The target is the DUF2202 domain-containing protein from Pyrococcus kukulkanii.

Target sequence: MVEEEKLAHDIYTKLYEKWGLKIFRNIENNESIHLNAVRLLLKKYNIPDPTKDEGIGEFKNPELQELYNKLIEEGMKSEIDALKVGALIEETNIR

Starting binder sequence: DDDDDDDDDDDADDKIVDELNREMKQLNGGFDFVLELDDKVNSKGGGDGTSEDGGDITMRILRRLRRISSIIILKVLRKVIRRKERKQ

Backbone model:
Amino acid sequence: MVEEEKLAHDIYTKLYEKWGLKIFRNIENNESIHLNAVRLLLKKYNIPDPTKDEGIGEFKNPELQELYNKLIEEGMKSEIDALKVGALIEETNIR
Amino acid sequence: DDDDDDDDDDDADDKIVDELNREMKQLNGGFDFVLELDDKVNSKGGGDGTSEDGGDITMRILRRLRRISSIIILKVLRKVIRRKERKQ
Repeated sequence: MVEEEKLAHDIYTKLYEKWGLKIFRNIENNESIHLNAVRLLLKKYNIPDPTKDEGIGEFKNPELQELYNKLIEEGMKSEIDALKVGALIEETNIR
Repeated sequence: DDDDDDDDDDDADDKIVDELNREMKQLNGGFDFVLELDDKVNSKGGGDGTSEDGGDITMRILRRLRRISSIIILKVLRKVIRRKERKQ
């Protein structure tokens, strides 16, 4: 759960950095709030946070690393492609 | 009529993003409430007797709030995508 939250956060961070769209900044801020809430609970209950040592775009889970790389590559093609990457992330999370 | 781009599309996209920001602000209050509730419940329990499972219910509620957030974000993303595709 926390690694998937970081995946979403990191993707929006990079897409905002490339395209500068206001919507990416707003979504990134929301992802940070949720990620921080999860991290606070992990710390309170003394549960290890696997994302603590992971930098932006770095994932210990190789499946998440491959997914991140593919989504970033797709999102760098155009503003519309970047928006579609965001939609795919959220569709996956709604499960 | 390139200036119409600035008046129509930029205003519409800004309003869509502002609406998203308002809905997210409301939802963020939900995250704070859930954390406060967890603090009250587990503060009473002392935190030692239920350390492994104490946050499970709270984490499930946070996951549900994240899912609601995704629904809102997806709705807005699809709206912006559709507008950009129509203009091209």

All structures here are computer models, and all binding outcomes are predicted rather than measured.

Binder L20, in the first helix, only grazes target N26 and I27. Would L20I help or hurt the predicted interaction?

Result: Neither, really. Isoleucine makes no lasting contact, but leucine probably contributed little to begin with. The starting design stays.

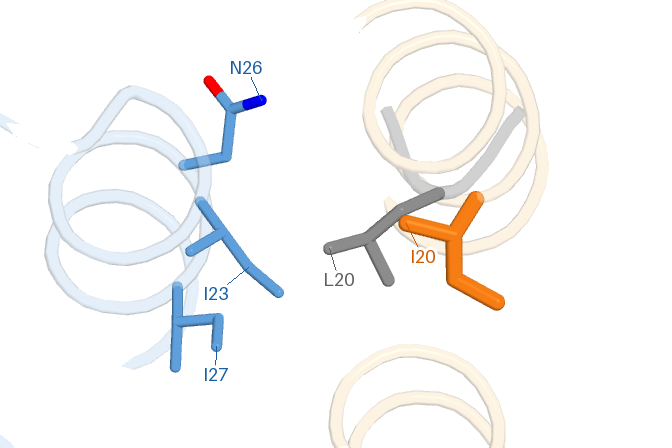
L20I beside target I23, N26 and I27, with the old side chain in gray, the new one in orange and target residues in blue. Throughout, dashed lines are the polar contacts of just the one model drawn; the text follows the consensus of the predictions, so the two can differ.

Binder I71, in the second helix, rests against target I94. What is the net effect of I71V on predicted binding?

Result: No net effect. Valine still reaches I94, so the extra carbon of isoleucine seems dispensable. The mutation is not kept.

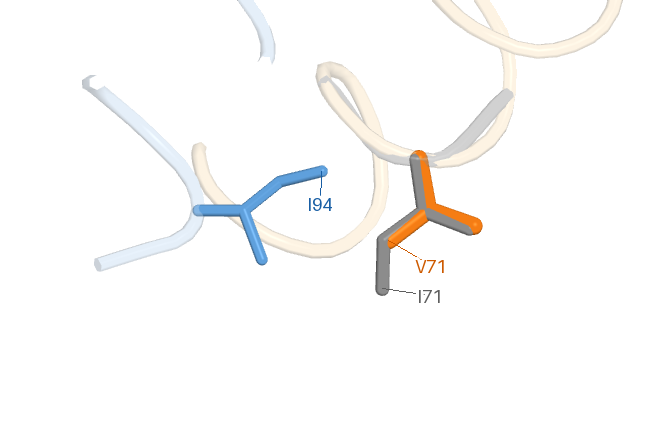
I71V beside target I94.

Binder N21 brushes target N26, while at the binder's far end E85 forms a salt bridge with target K84 and Q88 skims target I80. How does N21Y/E85M/Q88S change predicted affinity?

Result: It probably leaves it unchanged. Y21 lies against N26, M85 trades the salt bridge for nonpolar contact with I80, and S88 has no regular partner. Gains and losses may cancel, and the starting design stays.

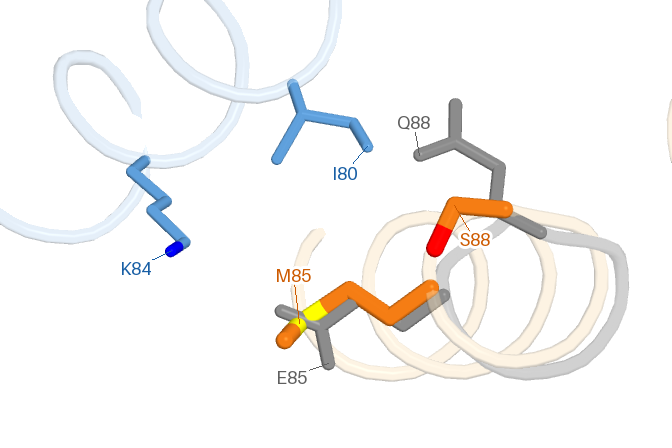
E85M and Q88S beside target I80 and K84.

Binder D39, late in the first helix, hardly meets target K44. What verdict would you give D39Q?

Result: Neutral; predicted binding is flat. Glutamine is just as distant, which suggests that the negative charge was doing little. The mutation is not kept.

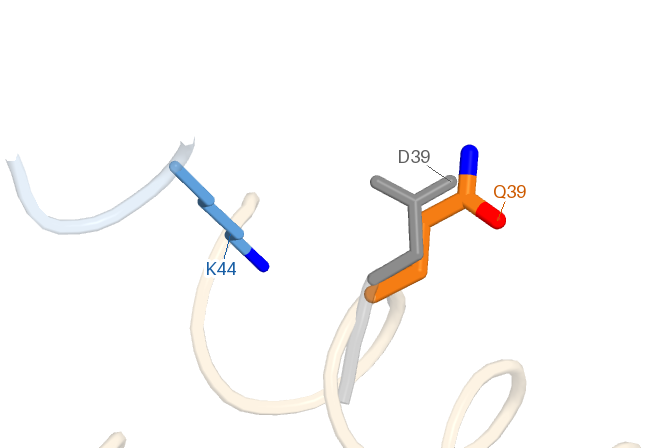
D39Q beside target K44.

Binder F31, in the first helix, leans on target H34. Would F31L help or hurt the predicted interaction?

Result: Help. Leucine contacts target I33 and A37 instead, and the design improves even though binder N42 loses its hydrogen bond to target Y45. Leucine may suit this nonpolar patch better than phenylalanine suited the histidine. This mutant becomes the best design so far.

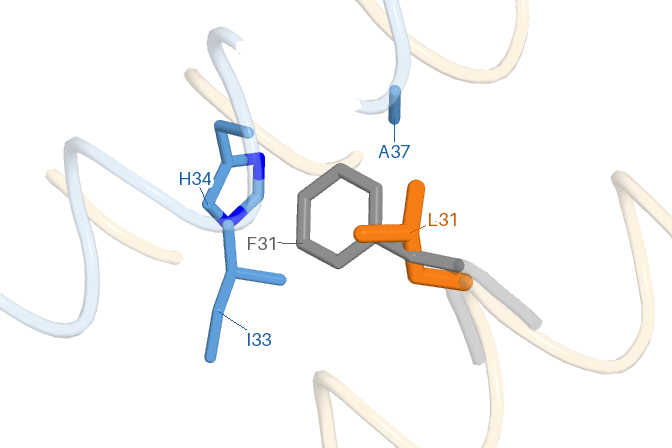
F31L beside target I33, H34 and A37.

Binder V17 touches target I23 and N26, and L31 touches target I33 and A37. Binder S70 hydrogen-bonds to target E90 and sits against both it and I94. What is the net effect of V17F/L31A/S70N?

Result: A net loss in predicted binding. F17 keeps only I23, A31 falls out of contact, and N70 retains the hydrogen bond and I94. Salt bridges from binder D14 to target K22 and binder R66 to target E90 also disappear. Emptying the patch at position 31 is a plausible cause, though the mutations cannot be separated. None is kept.

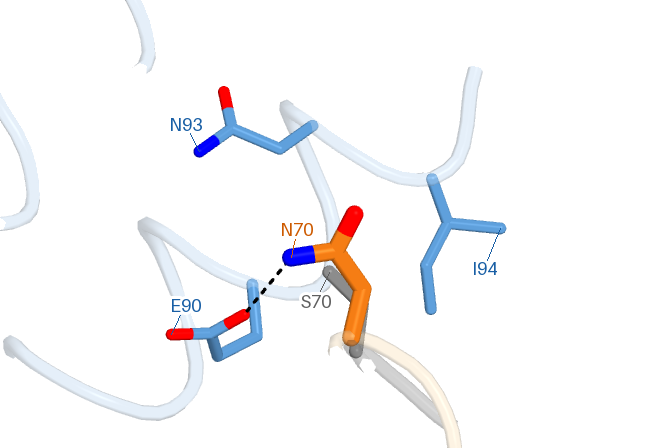
S70N beside target E90, N93 and I94.

Binder V76, in the second helix, makes glancing contact with target I23. How does V76L change predicted affinity?

Result: It probably leaves it unchanged. The longer leucine gains no firmer hold on I23, and neighbouring binder L77 loses touch with target A87. Valine stays.

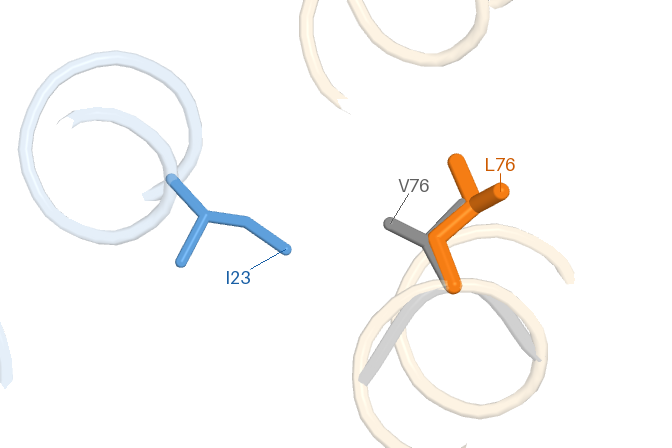
V76L beside target I23.

Binder L31 lies on target I33 and A37. In the binder's loop, S43 grazes target K44 and G47 has no regular partner. What verdict would you give L31Y/S43D/G47Q?

Result: Neutral; predicted binding is flat. Y31 contacts I33 and target H34, and neither new loop residue engages. Binder D39 gains a salt bridge to K44, while binder L62 loses target L41. A ring at 31 is tolerated in this company, so smaller size alone may not explain leucine's earlier advantage. The mutant is set aside.

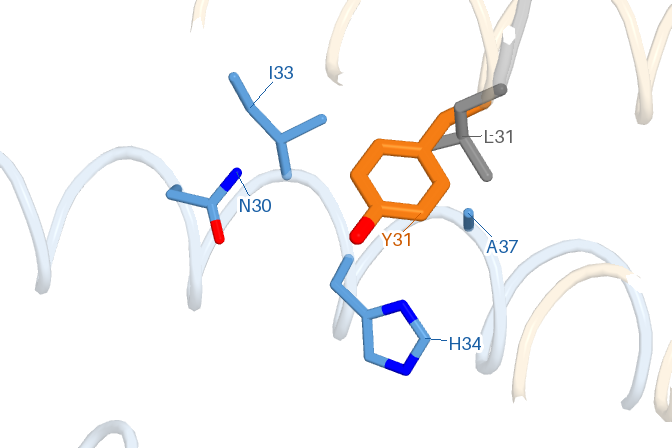
L31Y beside target N30, I33, H34 and A37.

Binder S51, in the loop, skims target Y45. In the binder's second helix, R66 lies against target E5 and H34 and forms salt bridges with E5, E31 and E90, while K84 pairs with target E79 and touches I80 and L83. Would S51L/R66L/K84L help or hurt the predicted interaction?

Result: Help, despite the loss of all those salt bridges. L66 sits against target M1, E5 and H34, L84 only brushes I80 and L83, and L51 makes no lasting contact. Binder N28 gains hydrogen bonds to target N30 and H34, and binder L20 settles onto target N26, though binder N28 and L31 both leave target I33.

Charged groups pay a price for shedding water, so leucine at 66 may allow a less costly fit, but no single mutation can be credited. All three join F31L in the best design so far.

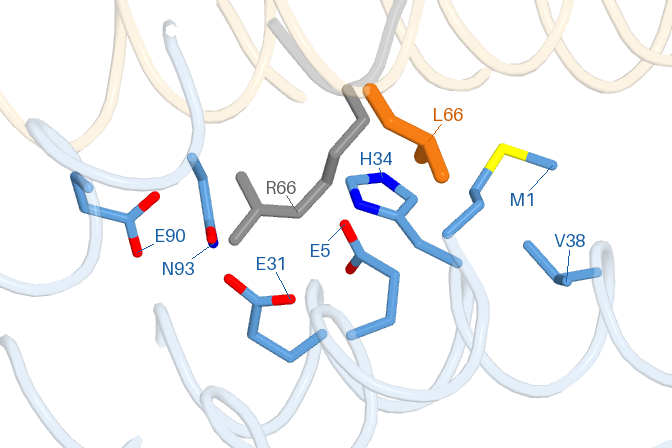
R66L beside target M1, E5, E31, H34, V38, E90 and N93.

Binder S70 still hydrogen-bonds to target E90 and rests against E90 and I94. What is the net effect of S70A on predicted binding?

Result: No net effect. Alanine gives up the hydrogen bond but touches both residues, suggesting that close fit matters more than the hydroxyl. Serine stays.

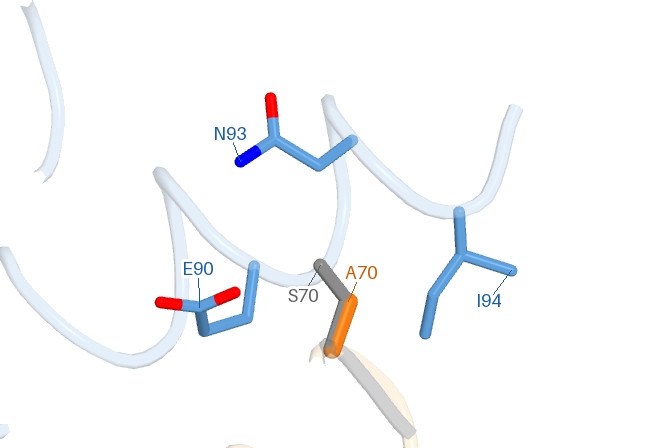
S70A beside target E90, N93 and I94.

Binder L20 now contacts target N26, and L31 contacts target A37. Binder G55, early in the second helix, hardly meets target Y45. How does L20Y/L31M/G55L change predicted affinity?

Result: It probably lowers it. Y20 spreads over target I23, N26, I27 and N30, hydrogen-bonding to N30. M31 adds target H34, and L55 reaches target L41, Y45 and I47. However, hydrogen bonds from binder N42 to target K44 and binder S69 to target H34 vanish. The added bulk may disturb how the helices sit, and the mutant is dropped.

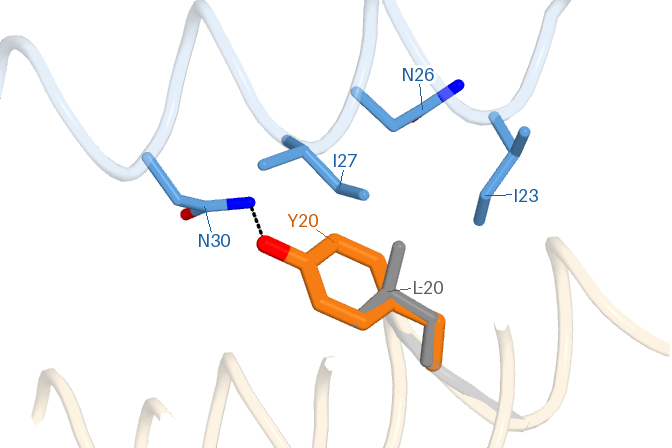
L20Y beside target I23, N26, I27 and N30.

Binder I71 still rests against target I94. What verdict would you give I71R?

Result: Neutral; predicted binding is flat. Arginine also contacts I94, presumably through its hydrocarbon stem, while binder R67 stops resting on that residue. Position 71 appears permissive, and isoleucine stays.

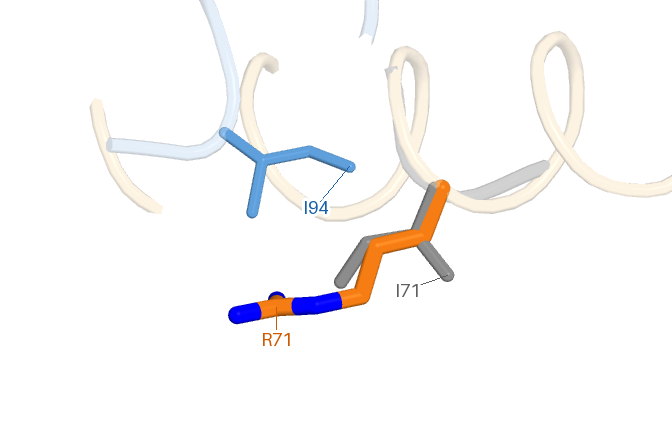
I71R beside target I94.

Binder N28, in the first helix, hydrogen-bonds to target N30 and H34. Would N28E help or hurt the predicted interaction?

Result: Hurt. Glutamate loses both bonds and merely brushes target I33. Binder S69 switches its hydrogen bond from H34 to N30, and binder L20 leaves target N26. Asparagine can both donate and accept hydrogen bonds, whereas the longer, charged glutamate only accepts, which likely makes it a poorer match. Asparagine stays.

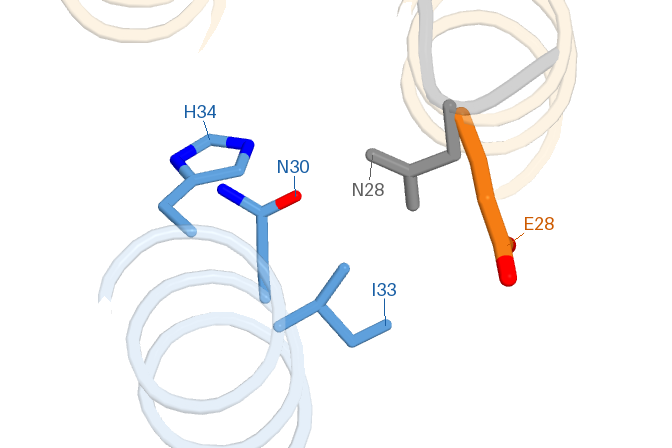
N28E beside target N30, I33 and H34.

Binder L20, I71 and V76 now contact target N26, I94 and I23, respectively. What is the net effect of L20Y/I71R/V76L?

Result: A net loss in predicted binding. All three keep their partners and L76 adds target I27, but hydrogen bonds from binder N21 to N26 and from binder R67 to the I94 backbone are lost. I71R was neutral alone, as was V76L in an earlier design, so suspicion falls on L20Y, although it is not tested singly. The mutant is dropped.

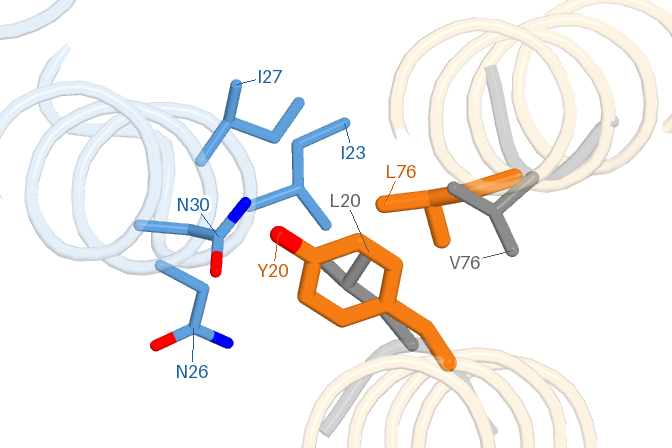
L20Y and V76L beside target I23, N26, I27 and N30.

Binder L27, in the first helix, only grazes target H34. How does L27F change predicted affinity?

Result: It probably lowers it. Phenylalanine does settle against H34, but binder L20 and N21 both lose their hold on target N26. The ring may nudge the helix out of position, costing more than it adds. Leucine stays.

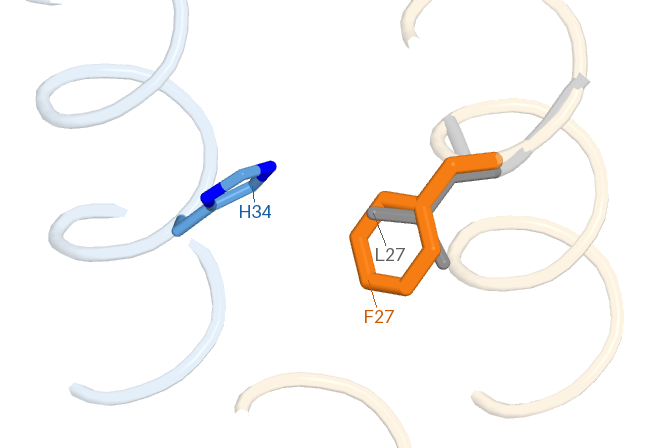
L27F beside target H34.

Binder V17 touches target K22, I23 and N26, G55 skims target Y45, and M59 lies against target M1 and L41. What verdict would you give V17I/G55L/M59K?

Result: Unfavourable; predicted binding goes down. I17 keeps the same partners and L55 reaches L41 and Y45, but K59 retains only M1. Binder L35 also loses L41, and binder L31 shifts from target A37 to H34. Either crowding at 55 or a charge at 59 could upset the nonpolar contacts around L41. None of the three is kept.

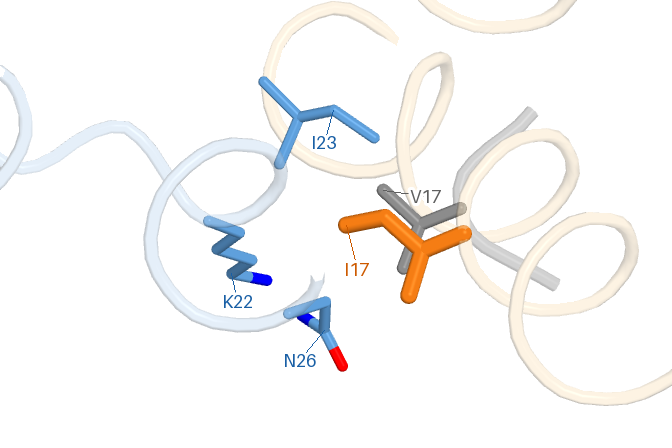
V17I beside target K22, I23 and N26.

Binder L84, near the end of the second helix, brushes target I80 and L83. Would L84M help or hurt the predicted interaction?

Result: Neither, really. Methionine makes fuller contact with both and adds target E79. The contacts do not explain why this brings no gain. Leucine stays.

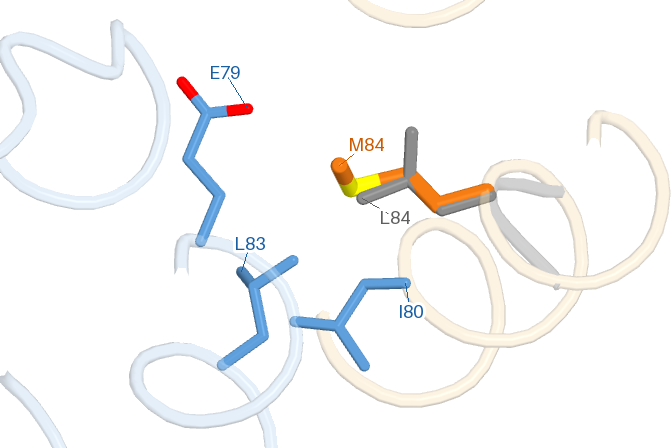
L84M beside target E79, I80 and L83.

The best design overall is F31L/S51L/R66L/K84L. It is predicted to bind far better than the starting design, and its interface is modelled with confidence.

Final binder sequence: DDDDDDDDDDDADDKIVDELNREMKQLNGGLDFVLELDDKVNSKGGGDGTLEDGGDITMRILRRLLRISSIIILKVLRKVIRRLERKQ

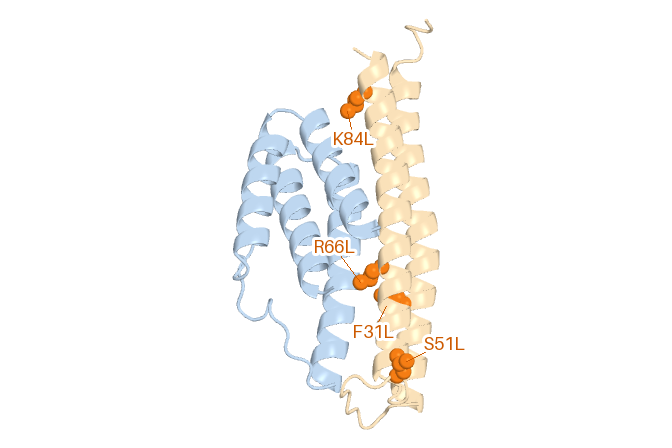
The whole final complex, with the target in pale blue, the binder in pale orange and side chains that differ from the start as orange spheres.

Against this target, the predictions favour two helices with mostly nonpolar contacts and a few well-placed polar groups. Leucine suits binder position 31, by target A37. Binder L35, T58, M59 and L62 cover target V38 and L41, while I73, L74, L77, V80 and I81 span a surface that includes target I23, I27, L83, A87 and I94. Leucine at 66, introduced together with leucines at 51 and 84, shows that the target's glutamates need not all be paired with positive charges.

Among polar contacts, the clearest preference is for a short, neutral amide at binder 28, facing target N30 and H34. The final model also pairs binder D14, D38, R78 and E85 with target K22, K44, E91 and K84, respectively, though these bridges are not tested singly. Position 70 accepts serine or alanine, and position 71 tolerates varied side chains that reach target I94.

The predictions argue against glutamate at 28 and phenylalanine at 27. Less certainly, because they appear only in combinations, they disfavour tyrosine at 20, alanine or methionine at 31, leucine at 55 and lysine at 59. Above all, they discourage adding bulk for a new local contact at the expense of hydrogen bonds and close fit elsewhere along the helices.